A glutamate on one strand of the target, NATD1, holds two arginines of a 65-residue minibinder in salt bridges at once. Around it lies a mostly strand-built surface of charged, polar and nonpolar side chains, which the binder meets with two helices.

Target sequence: MAQAAQINVLDISTRLRVEHDKKRRQFSIRLNGSHDKAVLLYEYVGKKTVDLQHTEVPEAYRGREIAKHLAKAAMDFVVEEDLKAHLTCWYIQKFVKENPHPQYLERILH

Starting binder: QFYYTVIFDSEEDREEFRRFYREKRRIYSEYIEDEERLVEIILRAYRRYAYVRRGPDFPFRIERQ

Predicted complex (target, then binder):
């Protein structure tokens, strides 16, 4: 039916929406409506310092470039909130290497 | 004074926890001087990591003494 292309555009936009729960200190993307989520976890270690700790994408959804949306949201949050960040999560280290924007790089602690 | 006991069903899971704890302690101790708070934040971070990585039924316990 002619509606498949229209539905795909809306579904992609909805599926890629990153939610940020500041109380739980996580970013998430809902993948299949119910309880399948990709998540990125962080912790405050100081007032203006976070540890970007762990990224998890359910195995069935790996290879679809989902984690990069979480990593981008986390780094944008760090920049927007004037934070510094340790990157203990391997995926976020990779993301920053592949997207070495100066505003991200100046926030990263070693 | 205080300490925590963290209990796992396997040596492999215990060693994963020890690596996690050591890494977080190295970093977080630069920001958190209070020993009890430092340990509690690392254990909170581990519970969240374990929930996400291993699922809600992963059998481990954290006991404060």
């Amino acid at each position: 039916m002619a509606q498949a292309a229209q539905i795909n555009v809306l579904d992609i936009s909805t599926r890629l929406r990153v939610e940020h729960d500041k109380k739980r200190r996580q970013f998430s993307i809902r993948l299949n409506g119910s309880h399948d989520k990709a998540v990125l976890l962080y912790e405050y270690v100081g007032k203006k310092t976070v540890d970007l700790q762990h990224t998890e994408v359910p195995e069935a959804y790996r290879g679809r470039e989902i984690a990069k949306h979480l990593a981008k949201a986390a780094m944008d949050f760090v920049v927007e909130e004037d934070l510094k960040a340790h990157l203990t999560c391997w995926y976020i280290q990779k993301f920053v290497k592949e997207n070495p924007h100066p505003q991200y790089l100046e926030r990263i602690l070693h | 004074q205080f300490y925590y006991t963290v209990i796992f069903d396997s040596e492999e899971d215990r060693e994963e926890f020890r690596r996690f704890y050591r890494e977080k302690r190295r970093i977080y101790s630069e920001y958190i001087e209070d020993e009890e708070r430092l340990v509690e934040i690392i254990l909170r971070a581990y519970r969240r990591y374990a929930y996400v990585r291993r699922g809600p039924d992963f059998p481990f316990r954290i006991e404060r003494q």

Structures and outcomes here are computed, not measured: changes in binding reflect how a structure prediction model scores each interface. Mutations are made in the working design, the best binder so far, and judged against it. Residues are the binder's unless marked as the target's.

What happens with F20G, I27L and V52T? On helix 1, Phe20 grazes target Gln53 and Ile27 rests against target His86; on helix 2, Val52 meets target Val39, Leu41 and Glu56.

Result: The score is about level, so the starting binder stays. Leu27 keeps its partner, Gly20 has none, and Thr52 trades target Leu41 for a hydrogen bond to target His54. Tyr28 gains a hydrogen bond while Lys24 loses its polar contacts, so gains and losses may cancel.

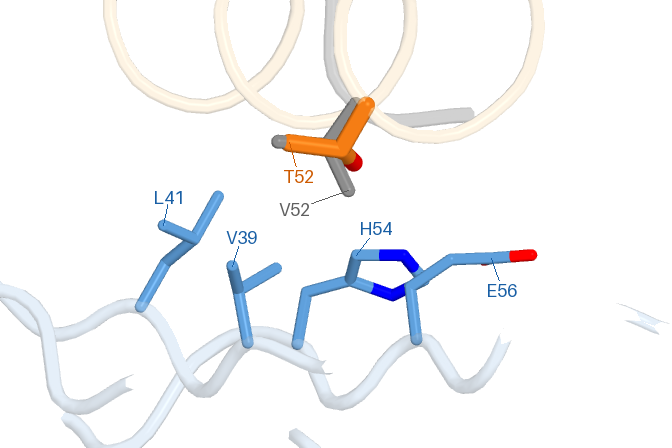
V52T, with the old side chain gray, the new one orange, and target Val39, Leu41, His54 and Glu56 blue. These views use one predicted model apiece and draw its polar contacts as dashes; the discussion ignores those that don't recur across predictions.

What if I27V shortens the side chain against target His86, while V52N puts an amide beside target Val39 and Leu41?

Result: This design is far inferior by the score, and the model cannot place it reliably. Asparagine may lack a useful branched shape that valine and threonine share, though I27V could also be responsible.

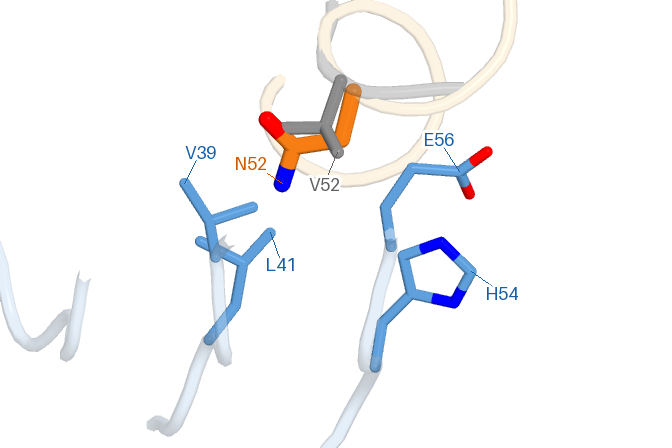
V52N overlaid on the earlier pose, with target Val39, Leu41, His54 and Glu56.

Glu23 on helix 1 lies against target Thr88. How does an aromatic ring fare there, in E23F?

Result: By the score, it is far inferior. Phe23 still touches target Thr88, and Tyr31 and Ile32 gain packing, so the contacts do not explain the drop.

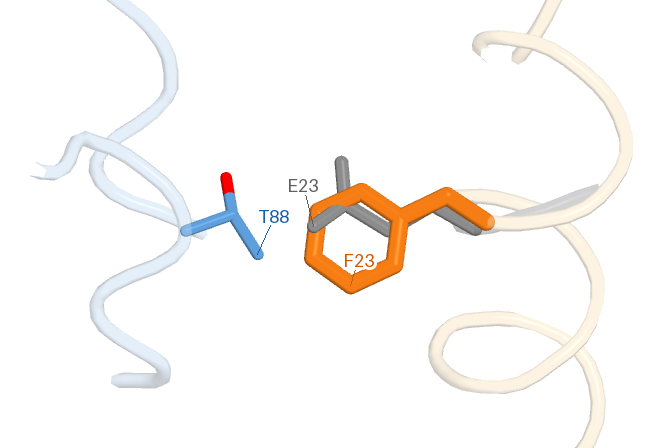
E23F beside target Thr88.

Tyr28 on helix 1 covers target Val45 and hydrogen-bonds to target Asp51. Arg48 on helix 2 pairs with target Glu43 and bonds to the backbone of target Arg24, Arg25 and Tyr42. What do Y28N and R48Y do?

Result: The design is far inferior by the score. It sits differently, with neither new residue in steady contact. Asparagine probably lacks the reach, and tyrosine cannot copy arginine's charge and multiple hydrogen bonds.

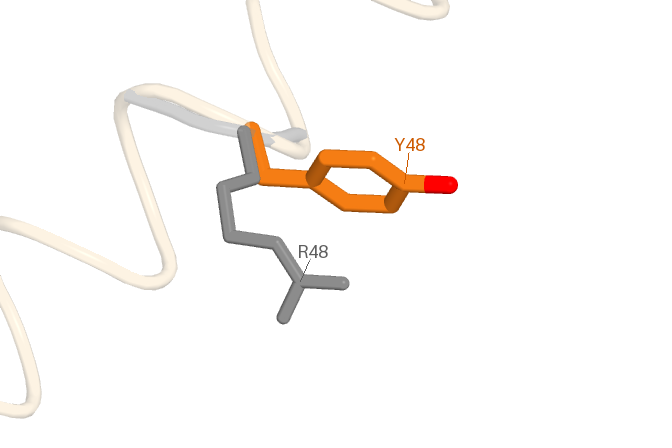
R48Y, with the earlier binder overlaid on this design's pose.

Ala45 on helix 2 touches target Glu43, and its backbone bonds to target Gln53. What follows from A45E with R48L, which replaces an arginine paired with that same glutamate?

Result: No dependable pose emerges, and the design is far inferior by the score. Adding an acid near target Glu43 while removing a positive partner plausibly creates repulsion.

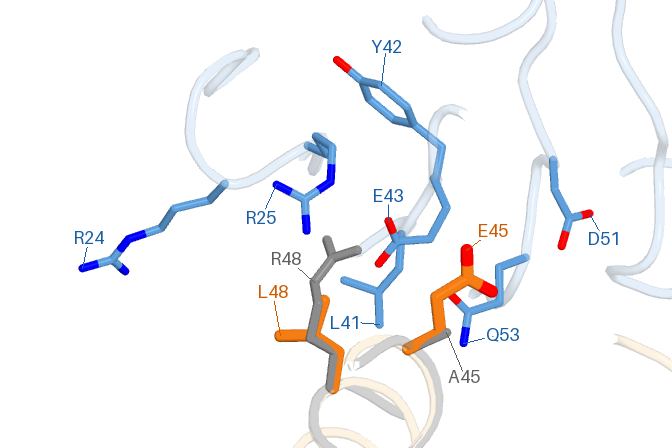
R48L and A45E overlaid on the earlier pose, near target Arg25, Glu43 and Gln53.

Can F20I, Y28I and Y49E stand in for three rings, which respectively brush target Gln53, cover target Val45 and Asp51, and lean on target His54?

Result: The combination proves far inferior by the score, and its placement is uncertain. Losing broad aromatic surfaces and the Tyr28 hydroxyl is a likely cause.

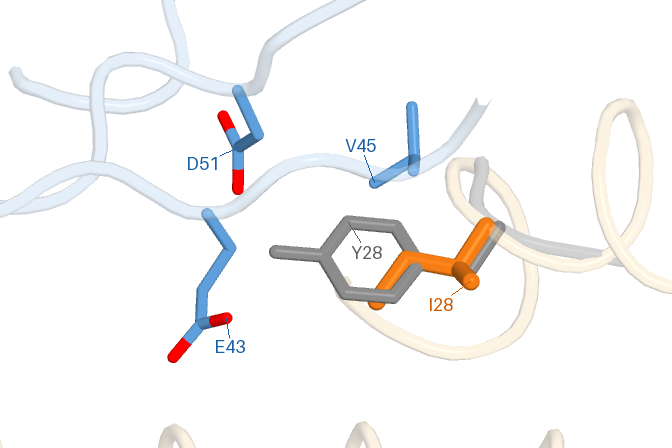
Y28I overlaid on the earlier pose, with target Glu43, Val45 and Asp51.

Lys24 on helix 1 forms a salt bridge with target Asp51 and a hydrogen bond with target Thr88. What about K24L, together with V52M beside target Val39 and Leu41?

Result: Far inferior by the score, this design has no convincing pose. Leucine cannot make lysine's polar bonds, and methionine may be too long for valine's spot.

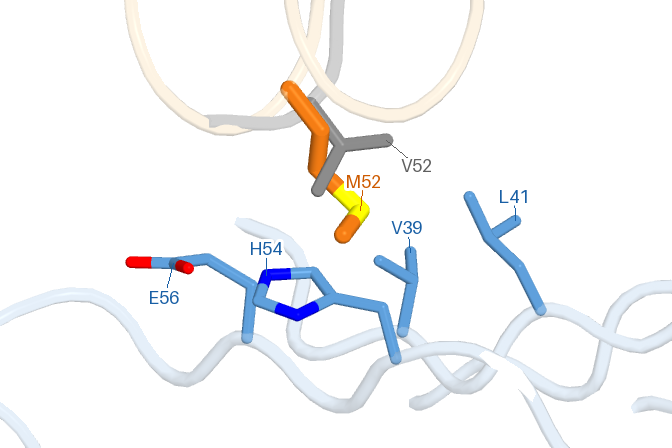
V52M with target Val39, Leu41, His54 and Glu56.

How do E23K, R48Y and Y49F combine, where the old residues meet target Thr88, Glu43 and His54 respectively?

Result: The model finds no trustworthy arrangement, and the design is far inferior by the score. Loss of the Arg48 network is a natural suspect, although it is not isolated.

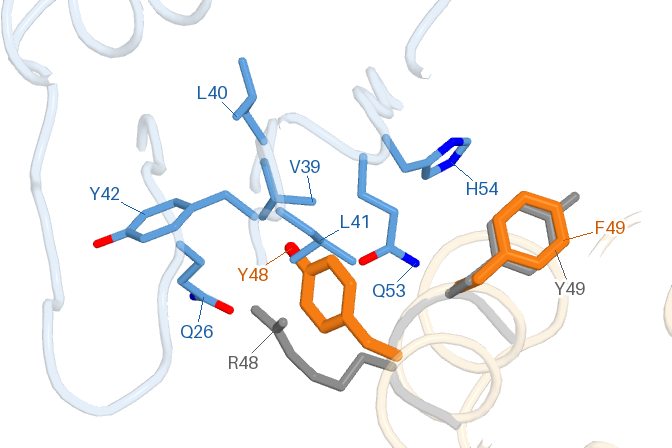
R48Y and Y49F overlaid on the earlier pose, near target Leu41, Tyr42 and His54.

Ile41 on helix 2 has no lasting target contact. What comes of moving its branch point, with I41L?

Result: The mutation is superior by the score and enters the working design. Binder Leu41 now reaches target Glu43, and Tyr28 bonds to target Gln53, although Ala45 and Arg48 give up some contacts. Leucine's shape and its preference for helices may both help.

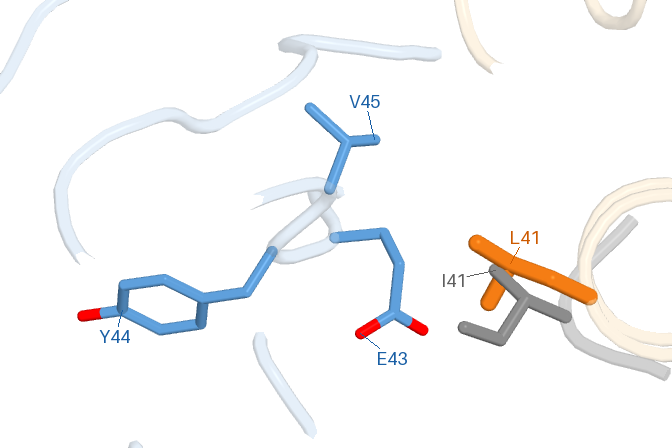
I41L with target Glu43, Tyr44 and Val45.

Neither Glu30 on helix 1 nor Leu43 on helix 2 steadily touches the target. What do E30R and L43I bring?

Result: Superior by the score, the pair is carried forward. Arg30 hydrogen-bonds to the backbone of target His110, while Ile43 stays out of contact. Among other shifts, Ala45 regains its bond to target Gln53 and Glu23 leaves target Thr88. A long, positive side chain may suit the target's chain end, but either mutation could contribute.

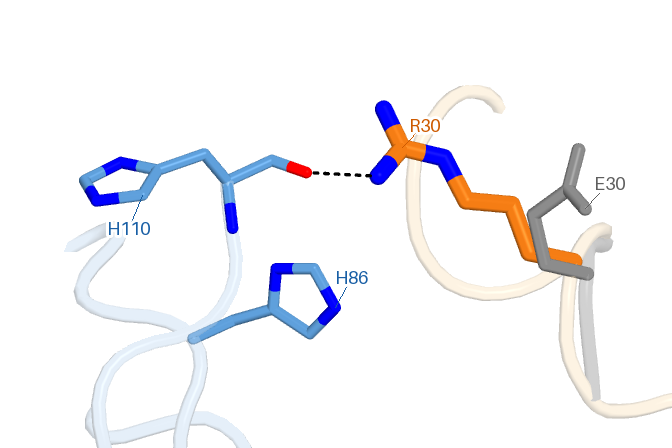
E30R with target His86 and His110.

Binder Leu41 now touches target Glu43 and Val45, Ala45 meets target Glu43 and Gln53, and Val52 still sits by target Val39. What happens with L41I, A45Y and V52R?

Result: The design is far inferior by the score and cannot be placed with confidence. Besides undoing I41L, it puts bulky residues where small ones fit, which may push helix 2 away.

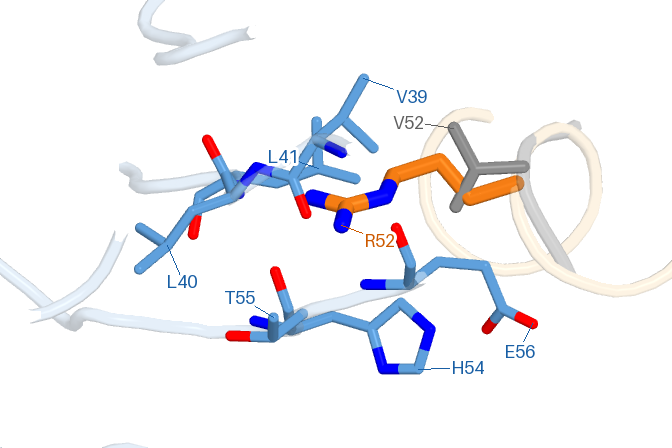
V52R overlaid on the earlier pose, near target Val39, Leu41 and Glu56.

Arg44 and Arg48 pair with target Glu43, and Arg53 with target Glu56. How does helix 2 take R44L, R48Y and R53K?

Result: By the score it is far inferior, with no reliable pose. Lys53 preserves a charge, but target Glu43 loses both salt-bridge partners, probably the greater cost.

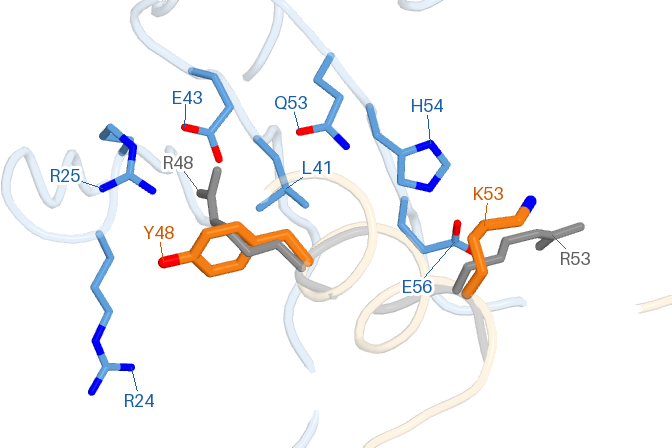
R48Y and R53K overlaid on the earlier pose, near target Arg25, Glu43 and Glu56.

What of F20H, L41Y and R53F, replacing a light touch on target Gln53, packing against target Glu43 and Val45, and the salt bridge to target Glu56?

Result: This design is inferior by the score. His20 remains marginal, Tyr41 bonds to target Glu43 and the backbone of target Tyr44, and Phe53 spreads over target Val39, Leu41, His54 and Glu56. These gains may not repay the lost salt bridge, Ala45's backbone bond and some Val52 packing.

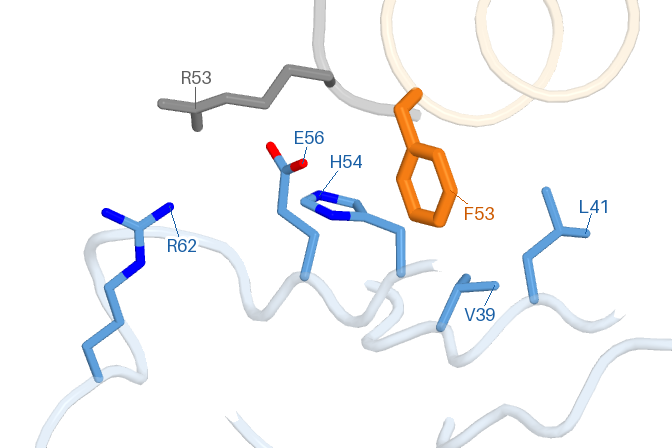
R53F with target Val39, Leu41, His54, Glu56 and Arg62.

Lys24 and Tyr28 both engage target Asp51, and Arg30 reaches target His110. What if all three shorten, through K24T, Y28V and R30K?

Result: The design comes out far inferior by the score. Its pose changes, and none of the new residues holds a contact, suggesting that helix 1 needs reach.

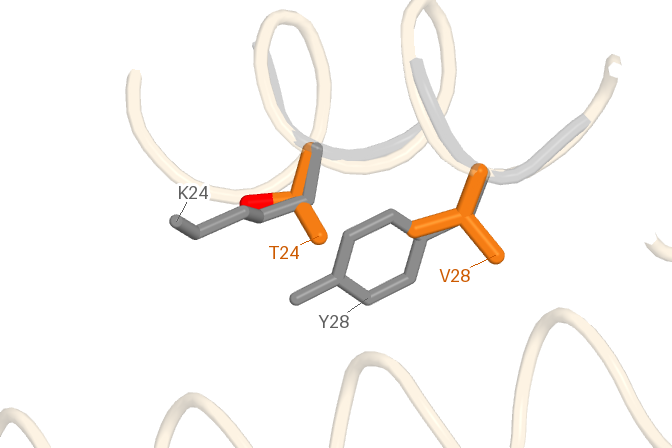
K24T and Y28V, with the earlier binder overlaid on this design's pose.

Now that Glu23 has no steady target partner, how does E23F fare?

Result: It is again far inferior by the score. Phe23 meets target Thr88 and Lys24 slips off target Gln53, which hardly explains so large a fall.

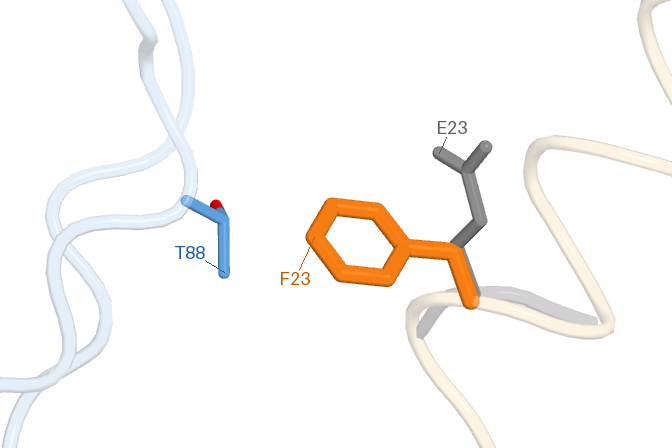
E23F next to target Thr88.

Asp9 sits in a loop, without a stable target contact. Does lengthening it with D9E matter?

Result: The two are comparable by the score, and the working design stands. Glu9 keeps the charge and likewise stays off the target.

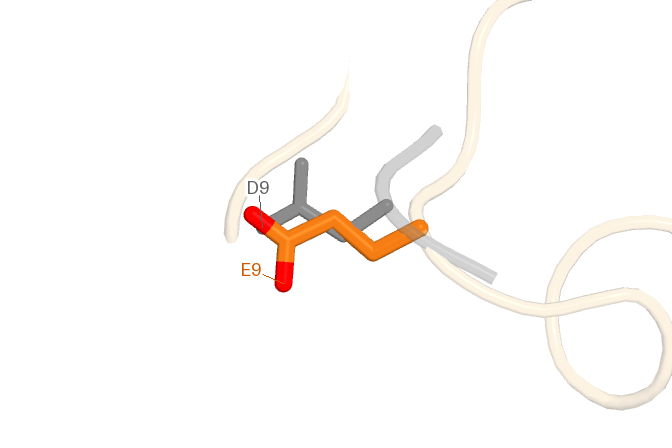
A close-up of D9E.

Thr5 on strand 1, Glu23 on helix 1 and Asp57 in a loop all lack steady target contacts. What do T5R, E23F and D57G do together?

Result: The design is superior by the score, and all three mutations are kept. Phe23 rests on target Thr88, Lys24 leaves target Gln53, and neither Arg5 nor Gly57 engages the target. Since E23F alone fares poorly, one or both companions appear to matter, perhaps through fold or overall charge; the contacts do not show how.

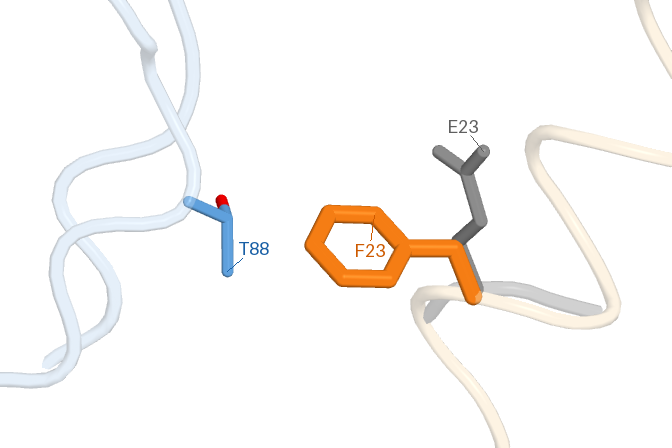
E23F with target Thr88.

With Phe23 lying against target Thr88, what does F23K change?

Result: By the score it is roughly equal, so Phe23 stays. Lys23 keeps the packing and adds a hydrogen bond to the backbone of target Thr88, suggesting that a ring is not required.

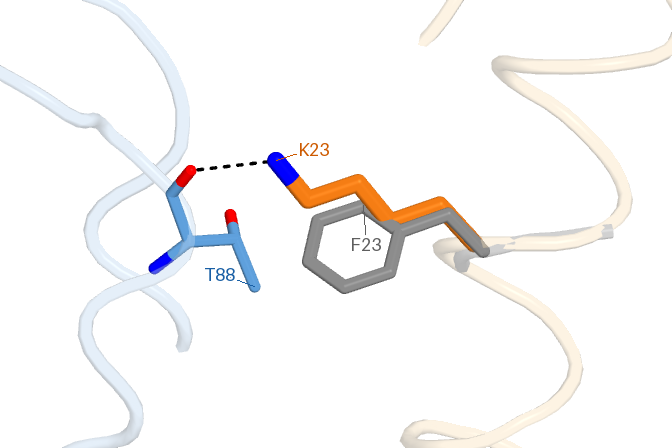
F23K beside target Thr88.

Tyr28 meets target Val45 and Asp51, and Ala45's backbone bonds to target Gln53. How do Y28I and A45R fare?

Result: They leave the design far inferior by the score, its pose unresolved. Isoleucine cannot supply tyrosine's hydrogen bond, and arginine may be too large for alanine's place.

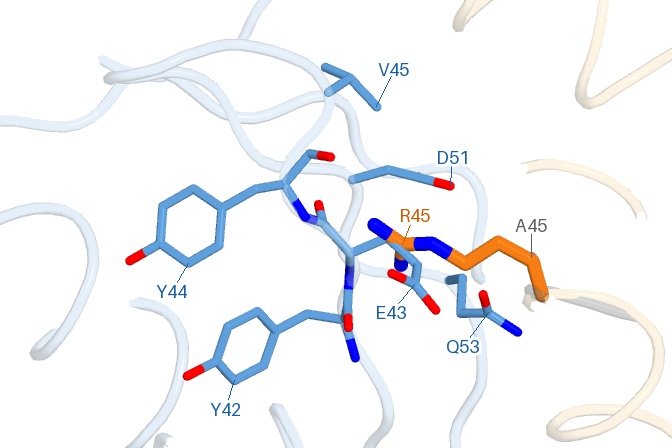
A45R overlaid on the earlier pose, near target Glu43, Asp51 and Gln53.

The best design overall carries T5R, E23F, E30R, I41L, L43I and D57G. It is far superior to the start by the score, with a confidently predicted interface.

Final binder: QFYYRVIFDSEEDREEFRRFYRFKRRIYSRYIEDEERLVELIIRAYRRYAYVRRGPGFPFRIERQ

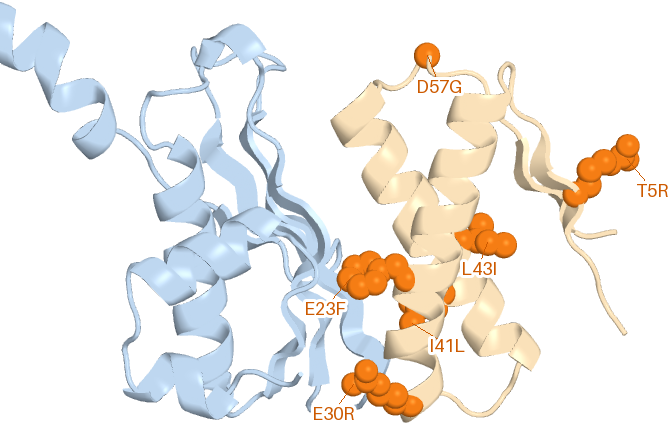
The final complex, with the target pale blue, the binder pale orange and side chains that differ from the start as orange spheres.

So what does this target want? On helix 2, the predictions favor positive side chains facing its acids: Arg44 and Arg48 at target Glu43, with Arg48 also bonding to the target's backbone, and Arg53 at target Glu56. Among them they favor leucine at binder position 41, the only gain traced to a single mutation, a small Ala45, Tyr49 against target His54, and a compact, branched residue at position 52.

On helix 1, they favor Lys24 and Tyr28 bonding to target Asp51, an aliphatic residue at 27 and Tyr31 against target His86, and Arg30 reaching target His110. Position 23 depends on context, accepting phenylalanine or lysine once Arg5 and Gly57 are present.

The predictions disfavor replacing Arg48, shortening Lys24 or Tyr28, and adding bulk or charge at binder positions 45 and 52. Those warnings come from combined mutations, so each position's share remains an inference.